Nanobody design against a Rhodococcus ANTAR domain protein

The target is an ANTAR domain-containing protein from Rhodococcus sp. NBC_00297.

Target sequence: MSQHQPADSPDDTKQAARLRSALDHRRIEAMAVGIVMVIDDVGILEATARIAADAQRQGMDIHALAATICHTRIYP

Starting nanobody, numbered sequentially along the chain: QVQLVESGGGLVQAGGSLRLSCAASGFIFSRYAIHWYRQAPGKEREWVAAIIISIGETHYADSVKGRFTISRDNAKNTVYLQMNSLKPEDTAVYYCNVYVEEGRGRSENYWGQGTQVTVSS

A model of the two together, with the target as the first chain:
Amino acid sequence: MSQHQPADSPDDTKQAARLRSALDHRRIEAMAVGIVMVIDDVGILEATARIAADAQRQGMDIHALAATICHTRIYP
Amino acid sequence: QVQLVESGGGLVQAGGSLRLSCAASGFIFSRYAIHWYRQAPGKEREWVAAIIISIGETHYADSVKGRFTISRDNAKNTVYLQMNSLKPEDTAVYYCNVYVEEGRGRSENYWGQGTQVTVSS
Repeated sequence: MSQHQPADSPDDTKQAARLRSALDHRRIEAMAVGIVMVIDDVGILEATARIAADAQRQGMDIHALAATICHTRIYP
Repeated sequence: QVQLVESGGGLVQAGGSLRLSCAASGFIFSRYAIHWYRQAPGKEREWVAAIIISIGETHYADSVKGRFTISRDNAKNTVYLQMNSLKPEDTAVYYCNVYVEEGRGRSENYWGQGTQVTVSS
């Protein structure tokens, strides 16, 4: 028997979309870390630090950098 | 050879709009992301927006979200930056930029000549 959900409202729908977006951002960021680990032959902590440092140096949103790395396989 | 050419800059009153173009050549357009940066006098260059060409995914700096829209025309190898609700603080030289892969994991950074945007109050 399926568990009954509360009645949907516009606010609940918006919160669900925000959660899905946050989870997708985490997935993309994790994939970018893995790509940098392979490209640079470094561990997870160093790869994470490199991405964060590069985003800060460029003034770029870290998710934008991660998405760029994931889809282009290019690490600036 | 990689080439980026910006155009569409000019003088506009606050609240106005401009559309910048970045014509790209010398690389496989669909494989890359194109970025817009801007640099105001006496300030460091600031990232503005990016588009991942293959999937059309866009990203924006917080200072321009809701006002600027980046888009692409793959047939023309061109990226656009539609700038609406312009403010005097948007005054800068705008540059497009691409990182082109020279080998696995290496990239080389290419910039256009820039186009001046001046927003008067």

Every structure and binding outcome here is a computed prediction, and none has been measured.

1. E57L, in CDR2, is a much poorer predicted binder. The original glutamate only grazes target A67 and H71, yet with leucine the complex cannot be placed reliably. Such light contacts do not explain the loss, though a greasy side chain may sit badly at this edge.

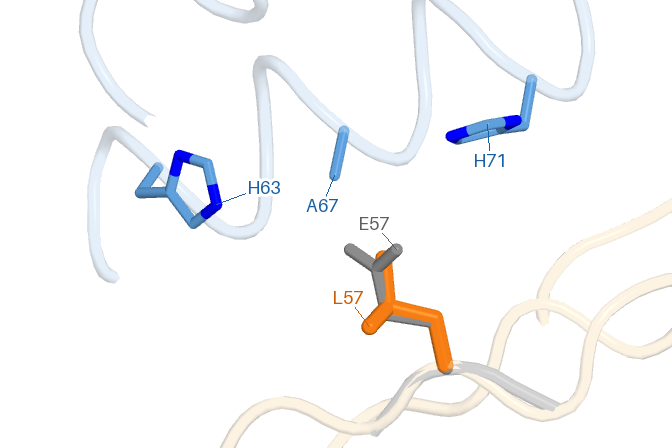
E57L, overlaid on the earlier pose, near target H63, A67 and H71, with the old side chain gray, the new one orange and target residues blue. These views use one predicted model apiece and draw its polar contacts as dashes; the description keeps to bonds found in a majority of the models.

2. With A33S/I52V, predicted affinity falls sharply, and no dependable pose emerges. Binder A33, in CDR1, brushes target T68 and T72, while I52, in CDR2, rests against A67, T68 and H71 on the same helix. Valine may be too short to cover that surface, but the serine could equally be responsible.

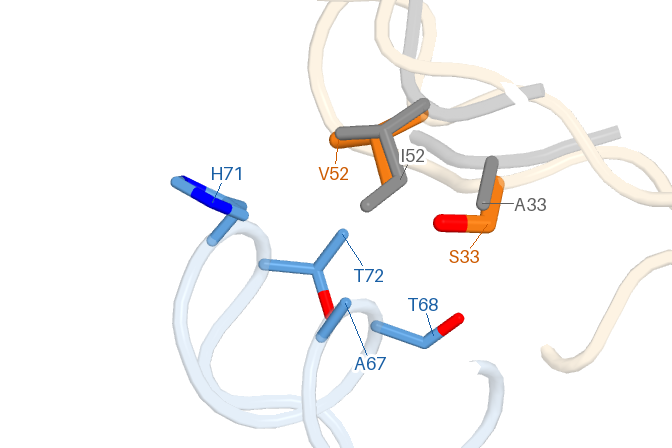
A33S/I52V with target A67, T68, H71 and T72.

3. H59V is predicted to destabilize the complex severely. This CDR2 histidine lies against target A64, and without it the binding mode becomes uncertain. A short, branched valine probably cannot cover the alanine as a flat ring does.

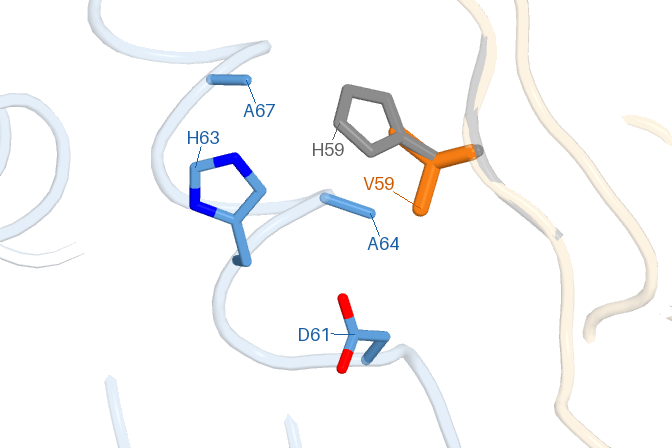
H59V, overlaid on the earlier pose, with target D61, H63, A64 and A67.

4. Predicted binding is greatly reduced by A33N, which also gives no reliable pose. This time the mutation stands alone, suggesting that the space beside target T68 and T72 suits alanine better than a larger, polar group.

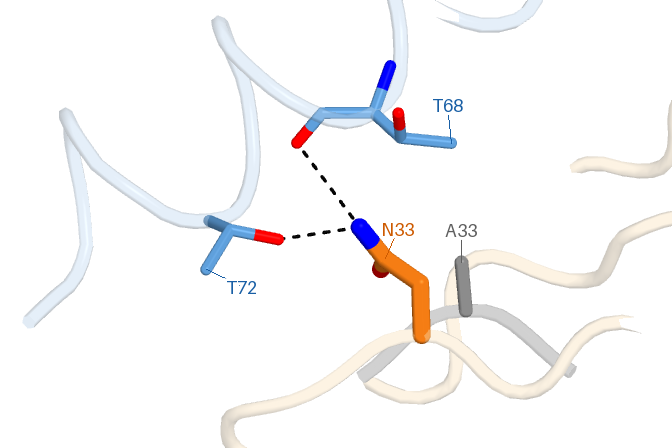
A33N beside target T68 and T72.

5. H35L/S107W makes a far poorer predicted binder, with no trustworthy geometry. In the parent sequence, H35 of CDR1 meets target M60, and S107 of CDR3 skims the target's C-terminal tail at I74, Y75 and P76. Tryptophan might crowd the tail, or leucine might fit M60 badly; the pair cannot tell us which.

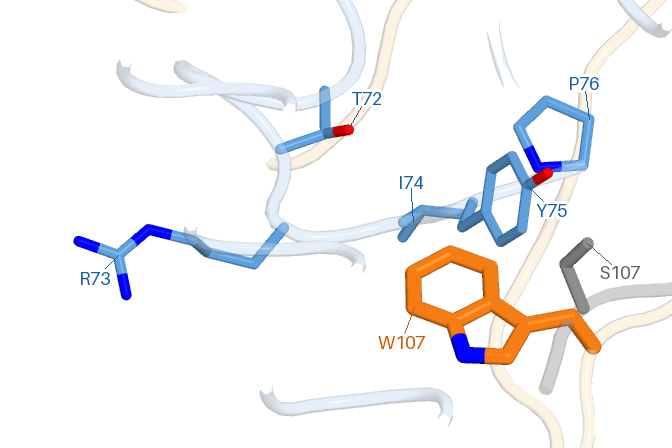
S107W, overlaid on the earlier pose, with target T72 through P76.

6. For A33H/H59G, predicted affinity drops steeply and the pose is again unresolved. The mutant puts a ring beside target T68 and T72 while removing the one covering A64. Both positions have already proved sensitive alone, so either could account for it.

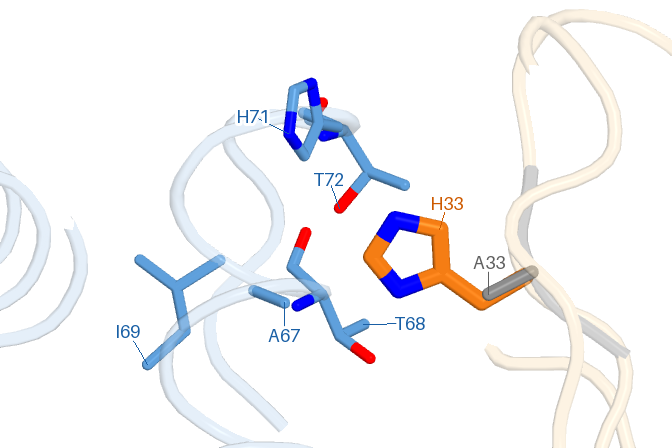
A33H, overlaid on the earlier pose, with target A67, T68, I69, H71 and T72.

7. R31Q/R104N leaves predicted binding essentially unchanged. In CDR1, glutamine touches target T72 as lightly as arginine did, and neither residue at CDR3 position 104 makes a lasting contact. Binder Y99 loses its hydrogen bond to target Q58 at no evident cost. Both charges look dispensable here, and the parent sequence stays.

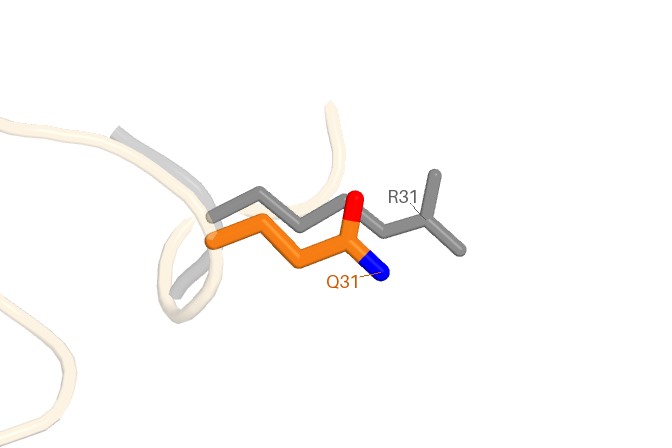
Close-up of R31Q, with no target residue near enough to draw.

8. E57Y is predicted to destabilize the complex heavily. Like leucine, tyrosine replaces a charged group near target A67 and H71 with a more hydrophobic one and yields no convincing pose. Offering more nonpolar surface at this rim does not appear to help.

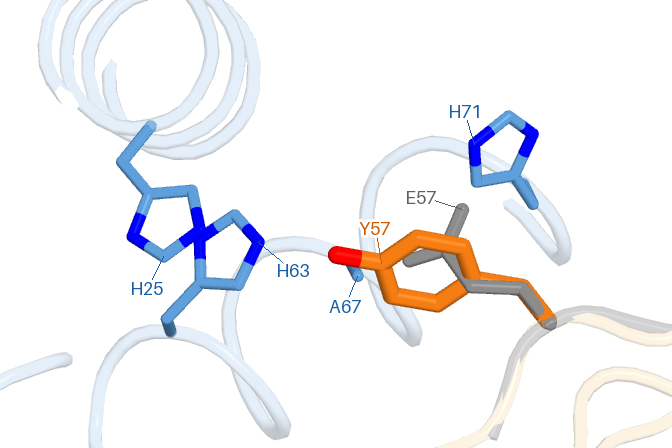
E57Y, overlaid on the earlier pose, with target H25, H63, A67 and H71.

9. R31K/A50T is a much better predicted binder and becomes the parent sequence. Lysine keeps the light contact with target T72 and adds one with I74. In CDR2, threonine just reaches target M60 and T68, where alanine made no persistent contact, and framework Y37 moves its hydrogen bond to the backbone of target Q58. Threonine may be filling a small gap, though neither mutation is tested alone.

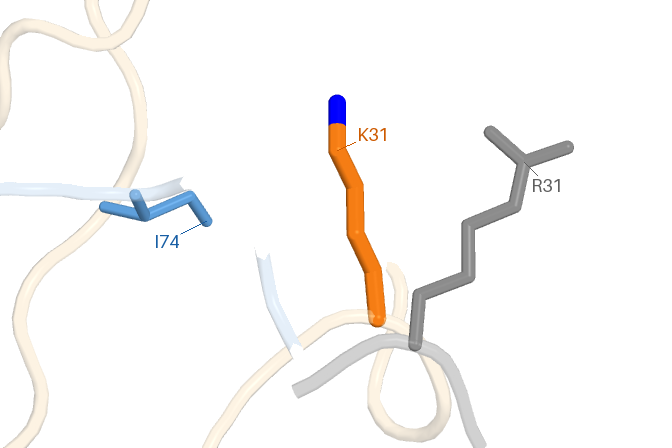
R31K beside target I74.

10. With Y32F/I52E, predicted binding is drastically reduced, and no pose can be trusted. Y32, in CDR1, leans on target I74, and phenylalanine removes only its hydroxyl. Putting a carboxylate where isoleucine covered target A67, T68 and H71 seems the harsher change, since burying charge is costly, but that remains an inference.

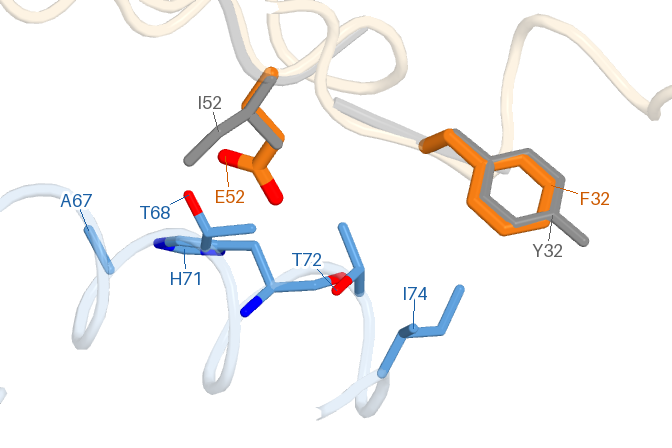
Y32F/I52E, overlaid on the earlier pose, with target A67, T68, H71, T72 and I74.

11. Predicted affinity rises with Y99I/S107G, and both CDR3 mutations are carried forward. Isoleucine gives up the tyrosine's hydrogen bond and packing with target Q58 but keeps contact with P76. Where serine only skimmed the tail, glycine forms a main-chain hydrogen bond with target Y75, and neighboring binder R106 gains a salt bridge to target D40. Together, the smaller residues plausibly let the loop settle against the tail.

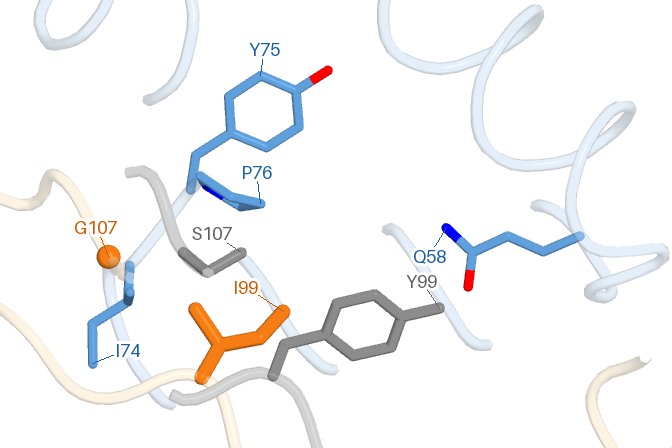
Y99I/S107G with target Q58, I74, Y75 and P76.

12. Y32V/G107D is a poorer predicted binder. Valine loses the tyrosine's hold on target I74 and merely brushes T72. Aspartate 107 and binder I99 now contact I74, but the main-chain bonds from positions 105 and 107 to target Y75 disappear, as does the R106 salt bridge to target D40. The added packing apparently cannot repay these losses.

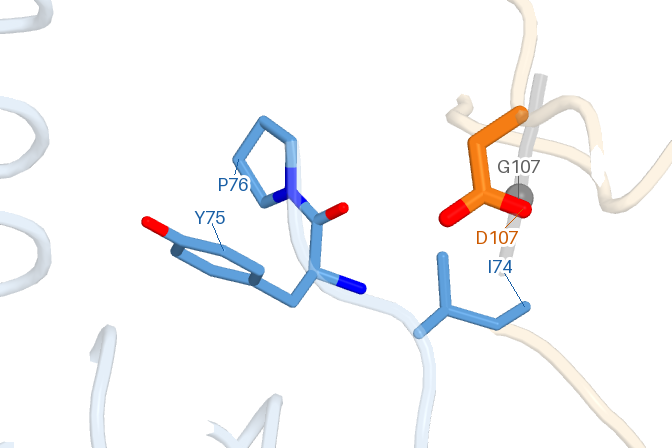
G107D with target I74, Y75 and P76.

13. I52R/G105S is predicted to destabilize the complex. Arginine retains only target H71 among the isoleucine's partners, and serine in CDR3 loses the glycine's main-chain bond to target Y75. The nanobody shifts: H35 gains contacts with target A64 and T68, and Y37 with M60, while W47, I55 and H59 come away from target M60, H71 and A64, respectively. Either mutation could drive the rearrangement.

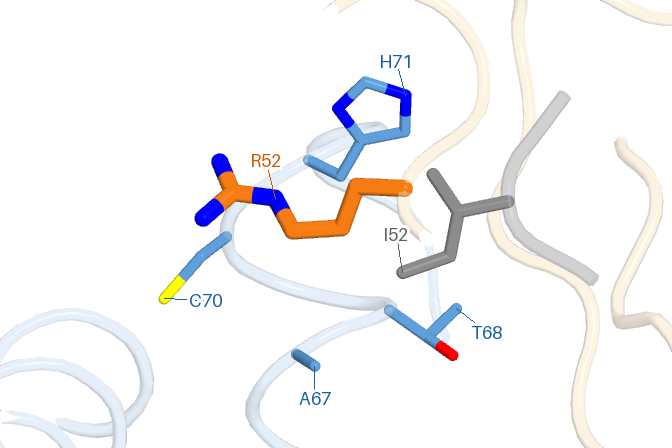
I52R with target A67, T68, C70 and H71.

14. Predicted binding is improved by E101A, which joins the parent sequence. Alanine at this CDR3 position contacts target I74 just as glutamate did, so the benefit probably comes from removing a carboxylate beside a hydrophobic side chain. Binder T50 now presses against target M60, and binder R104 lies along target R73 despite their like charges.

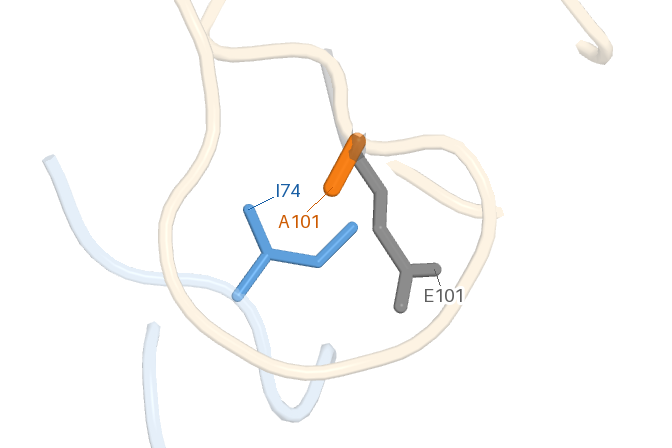
E101A beside target I74, with the old binder overlaid on the new pose.

15. Y32E/R106Y sends predicted affinity sharply down. In the parent sequence, R106 forms salt bridges with target D40 and D54, lies against Y75 and hydrogen bonds to the P76 backbone, although target R50 and R57 are close. Tyrosine contacts and hydrogen bonds to target I39 and D40 instead, but cannot replace the charge pairing. Glutamate at 32 keeps only a glancing contact with target T72 and I74, so both mutations may contribute.

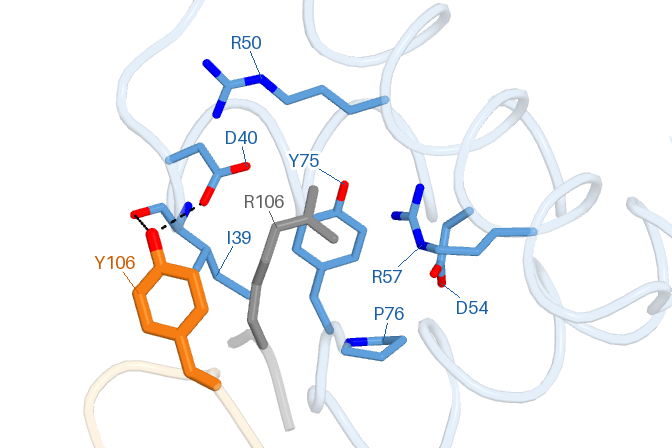
R106Y with target I39, D40, R50, D54, R57, Y75 and P76.

16. I99F/R106F is a far poorer predicted binder. Phenylalanine 99 keeps target I74 and P76 and adds Y75, but phenylalanine 106 finds no stable partner, and binder Y37 loses its grip on target Q58. Neither mutant is a single change, but this and the previous one both point to the arginine's network as important.

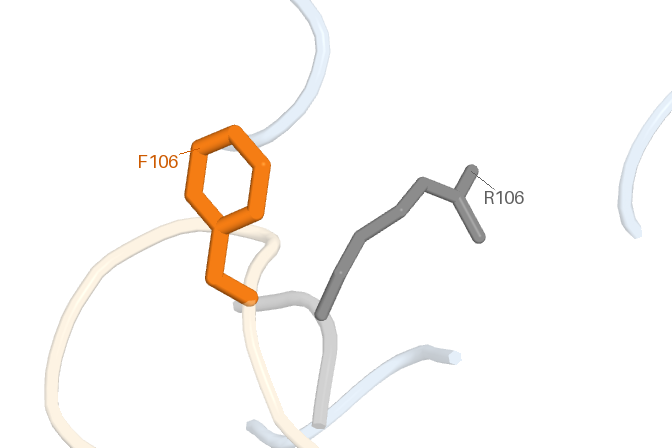
R106F, with the old binder overlaid on the new pose and no target residue near enough to draw.

17. Under Y32L/I99M, predicted binding is reduced. Leucine leaves target I74 and only grazes T72, while methionine trades I74 for Y75 and keeps P76. Contact with target T68 also passes from binder I52 to H35. With both mutated residues withdrawing from I74, poorer coverage of that side chain is a likely cause.

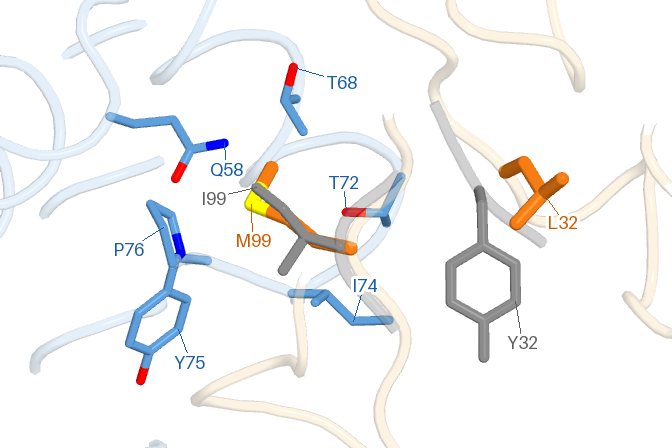
Y32L/I99M with target Q58, T68, T72, I74, Y75 and P76.

18. G103V/R104Q, in CDR3, leaves predicted affinity about level and is not kept. Valine loses the glycine's faint contact with target I74. Glutamine removes the like-charge pairing with target R73, hydrogen bonds to it and reaches I39. That looks like better chemistry, but either the tip of the loop matters little or the two mutations offset each other.

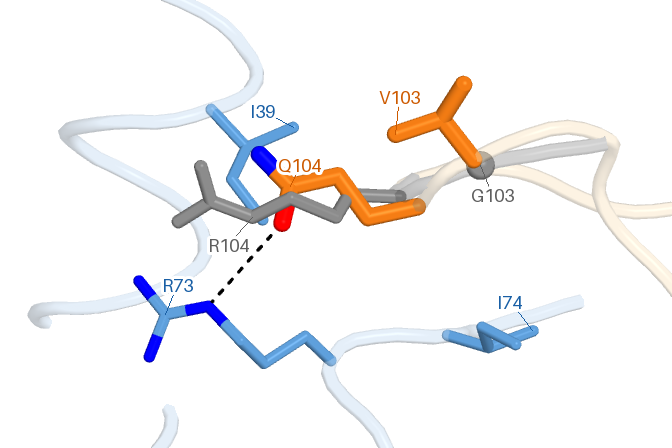
G103V/R104Q with target I39, R73 and I74.

19. With E57K, predicted binding is effectively unchanged, and the parent sequence stands. Lysine lightly touches target I28 and H71, in place of A67 and H71. Tolerating a charge reversal argues against a specific need for glutamate. The position may simply prefer a flexible, charged residue, although leucine and tyrosine were tried on an earlier, possibly more fragile background.

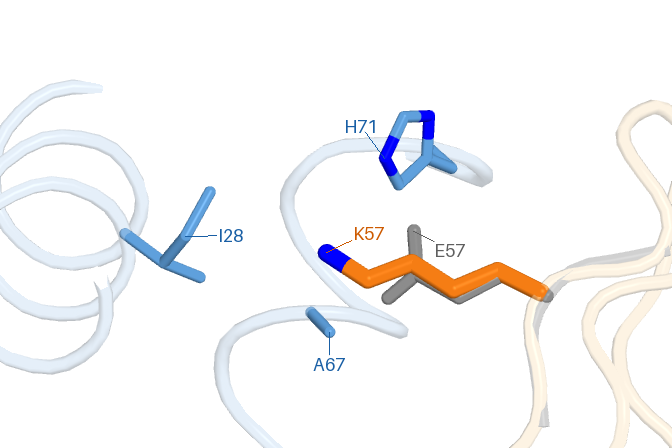
E57K with target I28, A67 and H71.

The best design overall comes from mutant 14. It carries R31K/A50T/Y99I/E101A/S107G and is a much better predicted binder than the start, with a confidently modelled interface.

Final sequence: QVQLVESGGGLVQAGGSLRLSCAASGFIFSKYAIHWYRQAPGKEREWVATIIISIGETHYADSVKGRFTISRDNAKNTVYLQMNSLKPEDTAVYYCNVIVAEGRGRGENYWGQGTQVTVSS

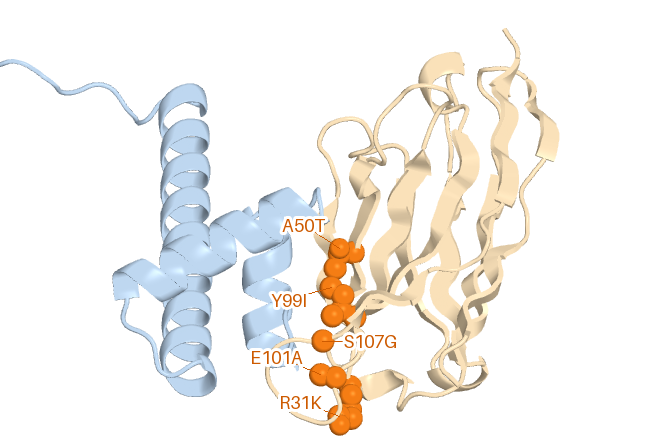
The final complex, with the target pale blue, the binder pale orange and side chains that differ from the start as orange spheres.

The predictions favor a binder that covers the target's surface from M60 to H71 with closely fitting, largely uncharged side chains. Binder H35, W47 and T50 gather around target M60, H59 covers A64 and A67, and I52 and I55 meet the helix toward H71. Position 33 does best as alanine, while Y37, N97 and N109 supply hydrogen bonds to target Q58.

At the target's tail, the models prefer tyrosine at binder position 32, isoleucine at 99 and alanine at 101 around I74. Glycines at 105 and 107 allow main-chain pairing with target Y75, and arginine at 106 reaches target D40 and D54. Positions 31 and 104 appear more forgiving. The predictions argue against hydrophobic residues at 57, acid at 101 and valine at 59 and, on the evidence of paired mutations, against charge at 52, side chains at 105 or 107, and aromatic replacements for R106.